Binder edits against an Actinomyces israelii tetratricopeptide repeat protein

Target sequence: MFNSSHTKMAGCHVNAGWALGVLGRFEEALTEYREALDIYRKLPNVDQDRGDCLLRVGSVLYRDGRFEGARESYCKALEVYRRLKGAEGRQVVCLVNIGTVQVMLDRYAEALASWGEALEVYRRVGDGQEDQGDCLEEGMRELRDAMRSHEEDAR

Starting minibinder: MEEEEDEEDKEFARELVEEVGLPEDGDDDEDSPIEIMAEALEMAHERYDDHPEEPSPPLREVFPVVARIISKVLRYLQDDDDDDFLIVIPPERR

Backbone model:
């Protein structure tokens, strides 16, 4: 009955949550996101918006150091995106974030599993992106520095 | 000081590419971002399987670097509207 009005209302809550998160007011941000999610739960055809909101909740929890809660929110977002056609990019984002959170929780086997699935999803959908190797070379340099430093200690 | 680091960084990057065994297809030594992600993940797998309690290098030093590489790869491969959703591990864990 109030679909357009409720969708706009949920969007206002999402915008408020984002702004509060930028300000570091994490509990207030989470309150706004929960209001948006409560509205989305009652609406049809808002799975993209609901998934995106769960992603933002996970990121606020991560910034607040609440890693297990972040993981749960990312997993919920992943479940939503898996039912959505064409949301493979969002699935990959969720899986990468889950892996990163697992590293913060010292759960390395689970991190590997999440990143492995992200790679599988990405390879399935293809890959027409432009190539910019400079950022990637910087990342590989960091990995080499970590390996070199430890190799010296192990000798 | 900084110019010396730039030259060392370039030599190190070349050695890293050779040591990681990046593919030489497509020619011209250019690797696809997905292949870089796959190689970093394979290195992390190999380190994890080699005895998590072994001394070198500790998993807590390796895995944050892997996470940063994967995030950089995905930011490169994703559309702009996805860029605010990827989290990163800061350079030093807290």
């Amino acid at each position: 009955m109030f679909n357009s009005s409720h969708t706009k209302m949920a969007g206002c809550h999402v915008n408020a949550g984002w702004a509060l998160g930028v300000l570091g007011r994490f509990e207030e941000a989470l309150t706004e996101y929960r209001e948006a999610l409560d509205i989305y739960r009652k609406l049809p055809n808002v799975d993209q918006d609901r998934g995106d909101c769960l992603l933002r909740v996970g990121s606020v929890l991560y910034r607040d150091g609440r890693f297990e809660g972040a993981r749960e929110s990312y997993c919920k977002a992943l479940e939503v995106y898996r039912r959505l056609k064409g949301a493979e990019g969002r699935q990959v984002v969720c899986l990468v974030n889950i892996g990163t959170v697992q590293v913060m929780l010292d759960r390395y086997a689970e991190a590997l599993a999440s990143w492995g699935e992200a790679l599988e999803v990405y390879r399935r959908v293809g890959d027409g992106q432009e190539d910019q190797g400079d950022c990637l070379e910087e990342g590989m340099r960091e990995l080499r520095d970590a390996m070199r430093s430890h190799e010296e200690d192990a000798r | 000081m900084e110019e010396e680091e730039d030259e060392e960084d370039k030599e190190f990057a070349r050695e890293l590419v050779e040591e990681v065994g990046l593919p030489e297809d497509g020619d011209d030594d250019e690797d696809s971002p997905i292949e870089i992600m796959a190689e970093a993940l394979e290195m992390a797998h190999e380190r994890y399987d080699d005895h998590p309690e072994e001394p070198s290098p500790p998993l807590r030093e390796v895995f944050p670097v892997v996470a940063r590489i994967i995030s950089k790869v995905l930011r490169y491969l994703q559309d702009d509207d996805d860029d605010d959703f990827l989290i990163v591990i800061p350079p030093e864990r807290r």

Every structure and binding outcome here is computed, not measured.

Step 1. The binder edits are L59→F, E61→R, S71→R and I87→E. L59 rests on target Y108, E61 has no steady partner, S71 grazes V96 and T100, and I87 packs against S59, Y62, Y74, N97 and T100. These edits are expected to lower affinity sharply, so the starting sequence remains the working design. No reliable pose emerges. Placing charges at 71 and 87, against uncharged surface, may be costly.

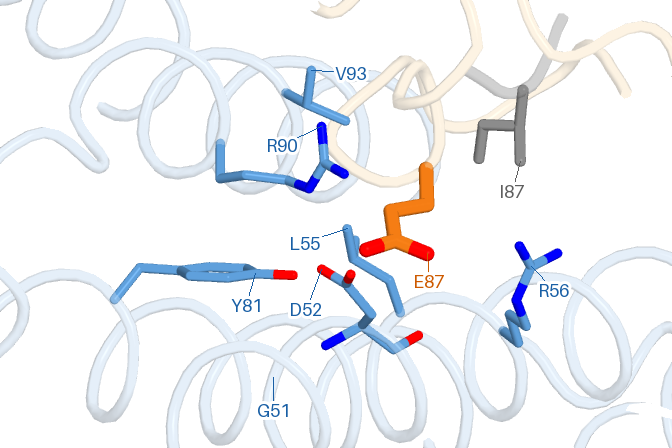
Binder I87→E near target L55, R56, R90 and V93, with the old side chain gray, the new one orange and target residues blue. The close-ups each come from a single predicted structure, whose polar contacts are dashed; the text goes by what most predictions agree on, which may be fewer bonds.

Step 2. The edits are E19→I, S56→Q, I87→G and I89→D. E19 has no steady contact, the S56 backbone hydrogen-bonds to target H150, I87 sits beside Y62, and I89 packs against T100, V103 and M104. According to the prediction, this variant binds far worse than the working design, and it is dropped. Its placement is uncertain. Losing both isoleucines plausibly strips the binder's tail of hydrophobic anchorage.

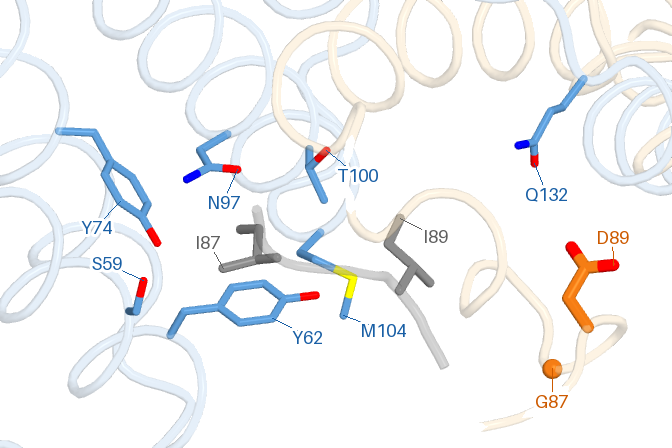
Binder I87→G and I89→D near target Y62, N97, T100 and M104.

Step 3. D81→H changes a loop residue with no steady partner, and I89→A shortens the side chain lying on target T100, V103 and M104. The pair is expected to weaken binding and is not kept. The pose shifts, H81 finds no partner, and A89 only brushes Y62 and T100. Lost nonpolar packing at 89 is the likelier cause.

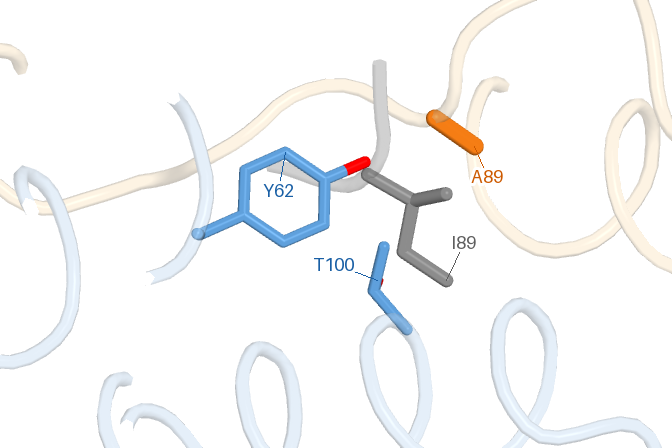
Binder I89→A beside target Y62 and T100.

Step 4. The edits are F63→V, L74→K, L77→P and F85→Y. F63 contacts target V103, Y108, L112 and W115; L74 contacts V92, V96 and Y122; L77 also meets Y122; and F85 lies along D52, L55, R56 and R90. Should the binder carry these edits, its predicted affinity falls steeply, so they are discarded. No dependable pose results. A shrunken hydrophobic anchor, a charge against valines and a helix-breaking proline could each contribute.

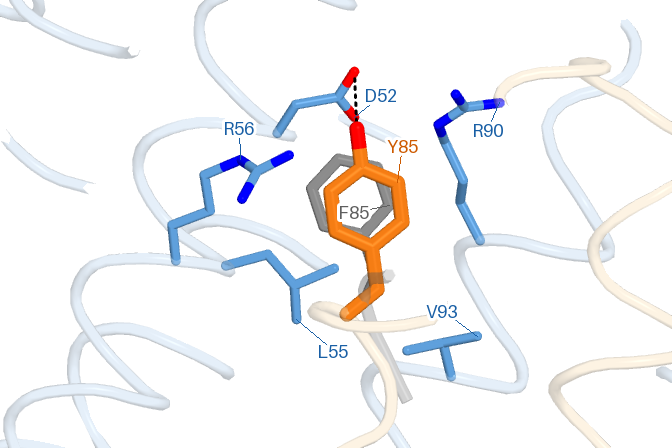
Binder F85→Y near target D52, L55, R56, R90 and V93.

Step 5. The edits are I36→E, Y48→G, P57→D and Y76→V. I36 touches target L136 and M140, Y48 covers Y108, A109 and L112, P57 rests on H150, and Y76 hydrogen-bonds to the Q132 backbone. Carrying these, the binder is predicted to be much weaker, and the working design stands. The complex is poorly defined. Glutamate probably suits the greasy L136 patch badly, and glycine leaves nothing to cover Y108.

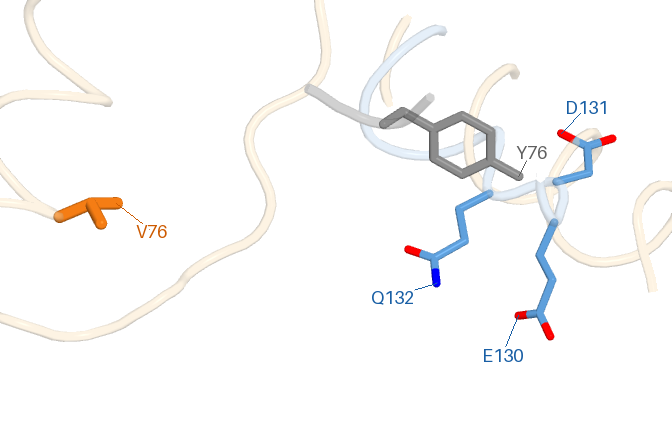
Binder Y76→V near target E130, D131 and Q132.

Step 6. The edits are L16→M, E19→Y, E61→N and L74→D. Only L74 has steady contacts, with target V92, V96 and Y122. The set is expected to lower affinity greatly and is left behind. There is no trustworthy pose, but D74 is the main suspect, since a carboxylate would give up water to sit against valines.

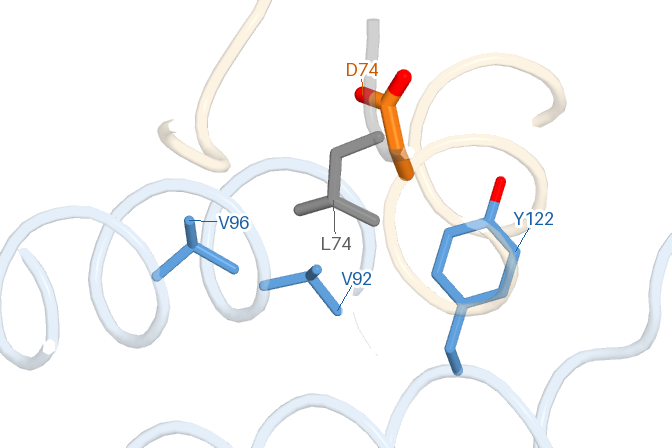
Binder L74→D beside target V92, V96 and Y122.

Step 7. The edits are D31→F, L41→Q, R60→F and R93→E. D31 has no steady partner, L41 packs against target L112 and W115, R60 skims Y108, and R93 forms a salt bridge with D106 and a hydrogen bond to the V103 backbone. The prediction has this variant binding far worse, so it is set aside. No pose is convincing. Q41 would put a polar amide on a hydrophobic patch, and E93 might repel D106.

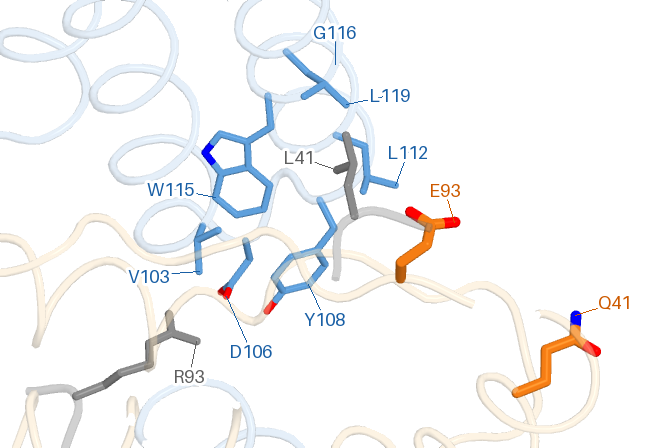
Binder L41→Q and R93→E near target D106, L112 and W115.

Step 8. The edits are F12→E, M43→F, I87→L and R93→A. F12 has no steady contact, M43 touches target L143 and M147, I87 sits among S59, Y62, Y74, N97 and T100, and R93 pairs with D106. Together they are expected to improve binding, and the variant becomes the working design. E12, F43 and A93 have no steady partners, but the pose shifts and L87 moves onto V93 and V96. Binder V88 now reaches S59, the L86 backbone replaces that of F85 in bonding to N97, and I34 gains R123, while L77 loses its hydrogen bond to Y122. The tail seems to find a better register, though no single edit can be credited.

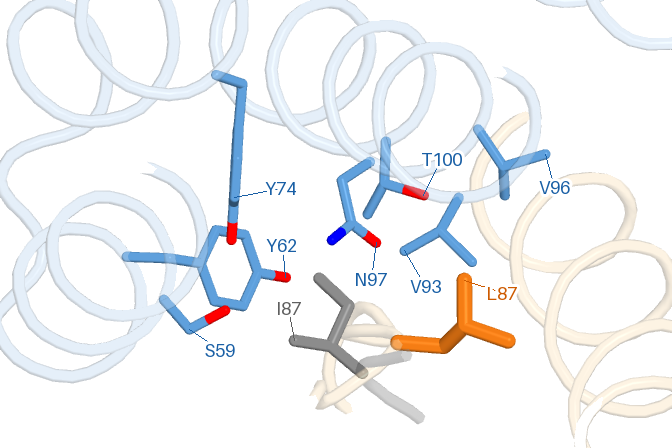
Binder I87→L among target S59, Y62, V93, V96 and N97.

Step 9. The edits are P23→N, E54→R, L86→A and P91→Y. P23 has no steady partner, E54 grazes target D106, Y108 and A109, the L86 backbone bonds to N97, and P91 rests on M104. With these, the binder's predicted affinity falls steeply, so none is kept. In a shifted pose, A86 bonds to S59 instead, Y91 merely brushes Y62, and N23 and R54 lack partners. The tail has probably slipped from its favored position.

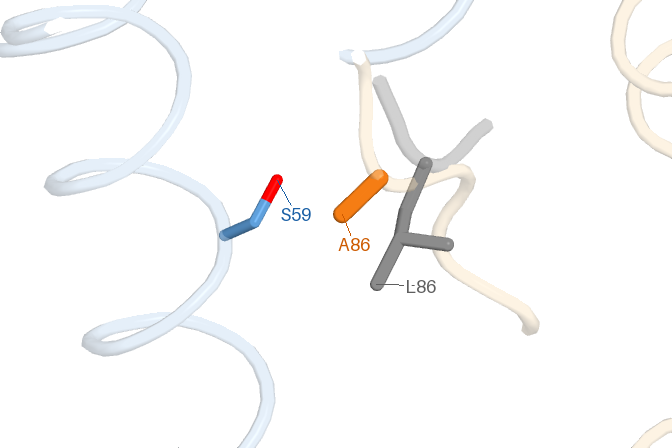
Binder L86→A beside target S59.

Step 10. L22→Y changes a loop residue with no steady contact, and L77→W enlarges a side chain resting on target Y122. Carrying both, the binder is predicted to be about as strong as the working design, which is retained. Y22 has no partner and W77 still lies on Y122, suggesting that this site accommodates extra bulk without rewarding it.

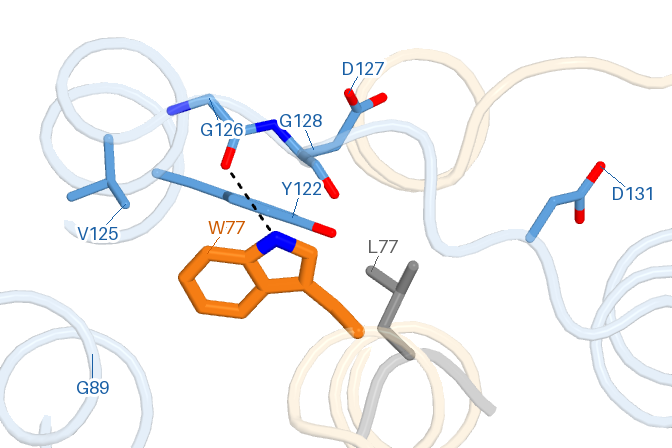
Binder L77→W near target Y122, V125 and G126.

Step 11. The edits are K10→I, A67→M, V73→G and L74→Y. K10 and V73 have no steady contacts, A67 sits against target W115, and L74 meets V92, V96 and Y122. These edits are expected to reduce affinity severely and are dropped. The binder cannot be placed reliably. Larger residues at 67 and 74 may hold its helix off the target, while glycine may destabilize that helix.

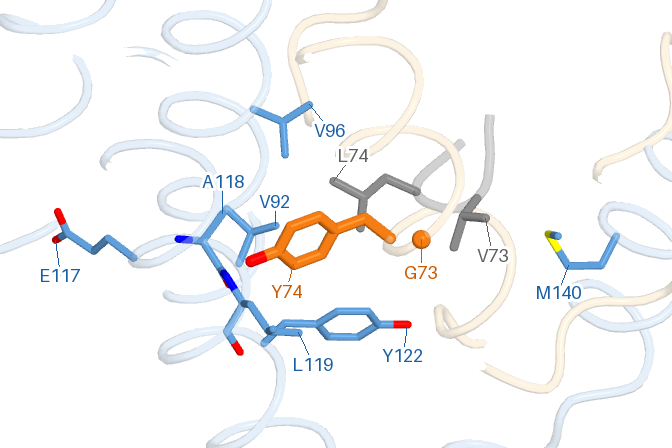
Binder L74→Y and V73→G near target V92, V96 and Y122.

Step 12. The edits are F85→M and V88→E. F85 lightly touches target L55, while V88 packs against S59, Y62, N97 and T100. According to the prediction, the variant binds worse, and it is not adopted. The pose shifts and M85 only grazes R56. E88 gains hydrogen bonds to S59 and Y74 but leaves T100, and binder I89 loses its backbone bond to Y62. The new bonds may not repay the cost of tucking away a charge.

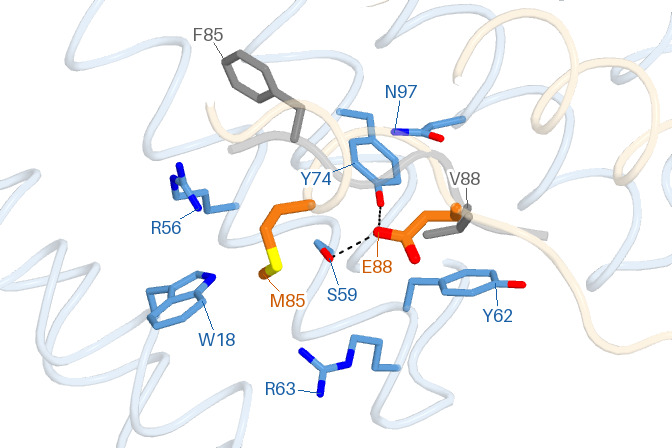
Binder V88→E and F85→M near target R56, S59, Y62 and Y74.

Step 13. D9→A changes a residue with no steady contact, and F85→G removes the ring that brushes target L55. The pair is expected to weaken binding, so the working design stays. The pose moves, A9 has no partner, and the G85 backbone bonds to S59. The contacts do not explain the loss, though glycine may make the tail too flexible.

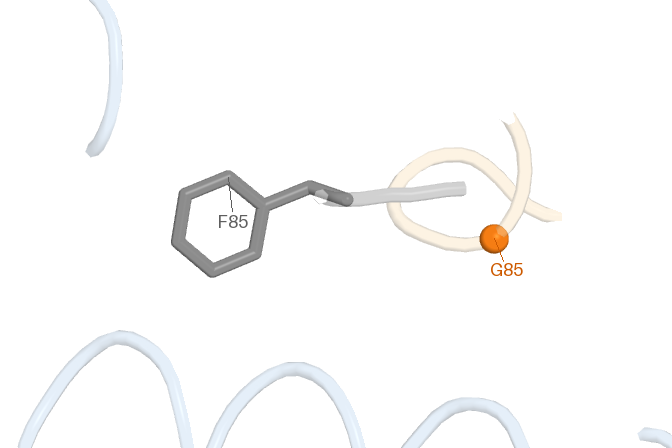
Binder F85→G, with no target residue close enough to be drawn.

Step 14. The edits are A13→E, V73→D, L87→Q and P90→L. A13 and V73 have no steady partners, L87 lies on target V93 and V96, and P90 on T100. Should the binder carry them, its computed affinity drops sharply, so they are discarded. In a shifted pose, E13 forms a salt bridge with R148, D73 hydrogen-bonds to Y122, and the L90 backbone bonds to Y62. However, Q87 only skims V93 and N97, binder L86 loses its bond to N97, and L41 trades L112 for L119. The polar gains apparently cannot offset a loosened tail.

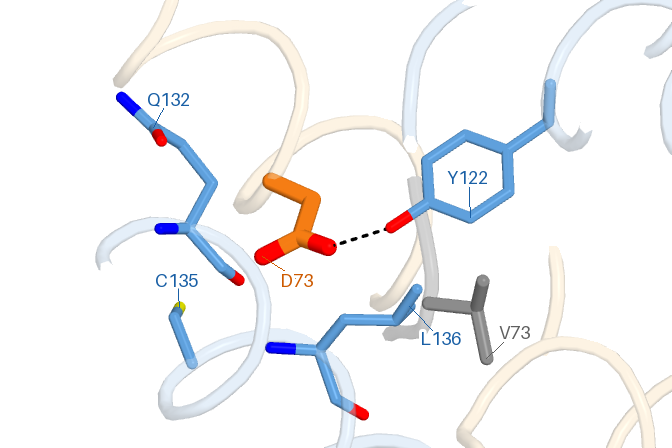
Binder V73→D near target Y122, Q132, C135 and L136.

Step 15. The edits are A38→L and L87→F. A38 grazes target L119 and R123, and L87 packs against V93 and V96. Carrying both, the binder is predicted to be far weaker, and the pair is dropped. No reliable pose forms. Both residues stay hydrophobic, so crowding at either site is a plausible cause.

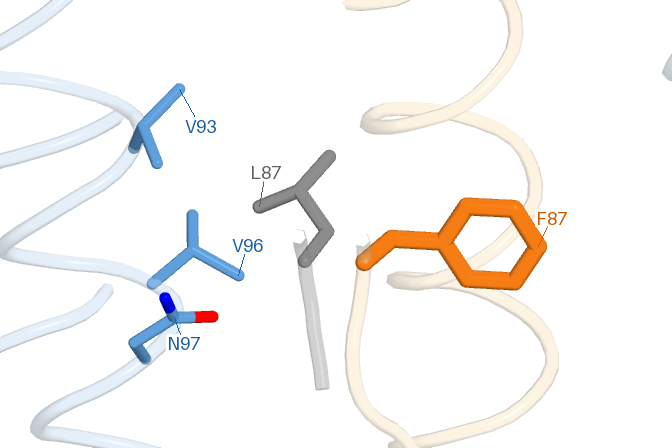
Binder L87→F beside target V93, V96 and N97.

Step 16. The edits are R60→L, L74→F, Y76→F and D84→W. R60 now pairs with target D106, L74 meets V92, V96 and Y122, Y76 touches C135, and D84 has no steady partner. The set is expected to lower affinity markedly and is not kept. The pose is unresolved. L60 cannot form the salt bridge, and a ring at 74 may again be too bulky.

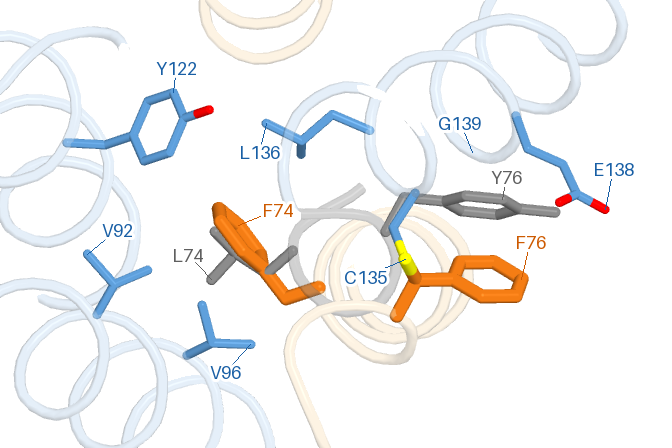
Binder L74→F and Y76→F near target V92, V96, Y122 and C135.

Step 17. The edits are F63→W and D84→G. F63 nestles among target V103, Y108, L112 and W115, while D84 has no steady contact. The prediction puts this variant's binding far below that of the working design, which stands. No credible pose appears. Tryptophan may overfill the pocket, although added tail flexibility from G84 could also matter.

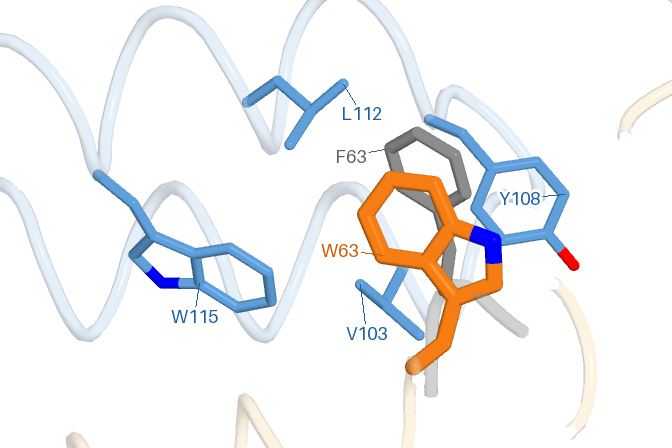
Binder F63→W among target V103, Y108, L112 and W115.

Step 18. The edits are L74→A and L77→M. L74 packs against target V92, V96 and Y122, and L77 against Y122. The pair is expected to improve binding and becomes the working design. A74 only brushes V96 and Y122, while M77 keeps the Y122 contact. Elsewhere, binder I36 gains G139, and F43 and V62 reach H150. Less bulk at 74 may let the helices settle more closely, consistent with the results for aromatic residues there, but the two edits are not separated.

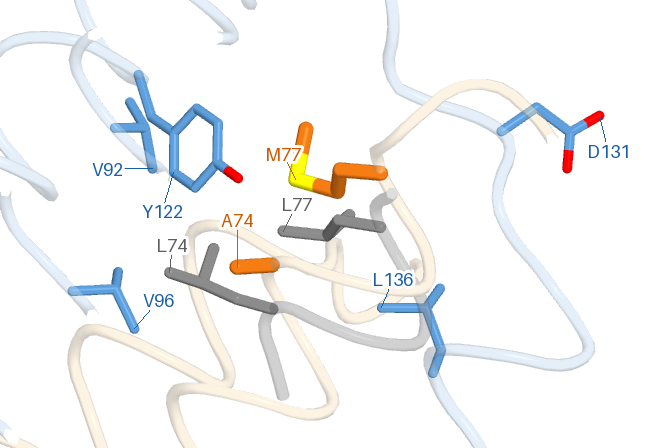
Binder L74→A and L77→M near target V92, V96 and Y122.

The best design carries F12→E, M43→F, L74→A, L77→M, I87→L and R93→A. It has a confidently modelled interface and is predicted to bind far better than the start.

Final sequence: MEEEEDEEDKEEARELVEEVGLPEDGDDDEDSPIEIMAEALEFAHERYDDHPEEPSPPLREVFPVVARIISKVARYMQDDDDDDFLLVIPPEAR

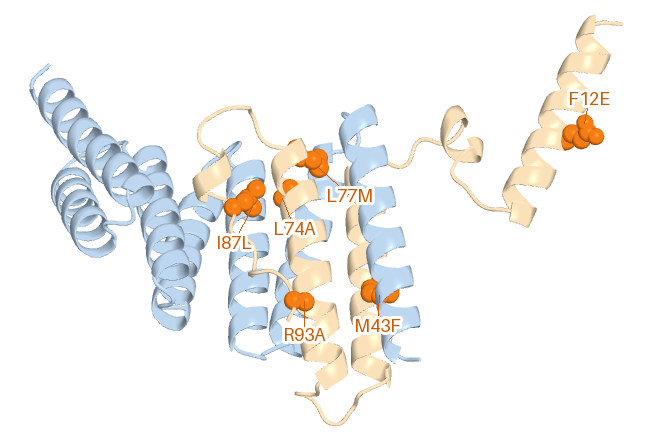
The final complex, with the target pale blue, the binder pale orange and side chains that differ from the start as orange spheres.

The predictions favor a binder that lays hydrophobic helix faces along this target. Binder L41, F63, V66, A67 and I70 surround target W115, and Y48 and L59 cover Y108. I34, M37 and M77 meet Y122, while I36 lies on L136 and M140. Fit seems to matter more than bulk: the favored choices are phenylalanine at 63 and alanine at 38, 67 and 74, while 77 accepts several nonpolar side chains.

In the tail, the predictions favor leucine at 87 against target V93 and V96, valine at 88 beside Y62, and retaining F85, L86 and I89. Backbone hydrogen bonds to target S59, Y62 and N97 hold this stretch in place. Binder R60, K72 and D83 add salt bridges to D106, E142 and R90, whereas the one from binder R93 appears dispensable.

The predictions disfavor charged or polar residues on the hydrophobic patches, extra bulk at tight sites, and glycine or proline in the contacting helices. New polar bonds that displace the tail also fare poorly. Because the edits come in groups, each preference for a single position remains an inference.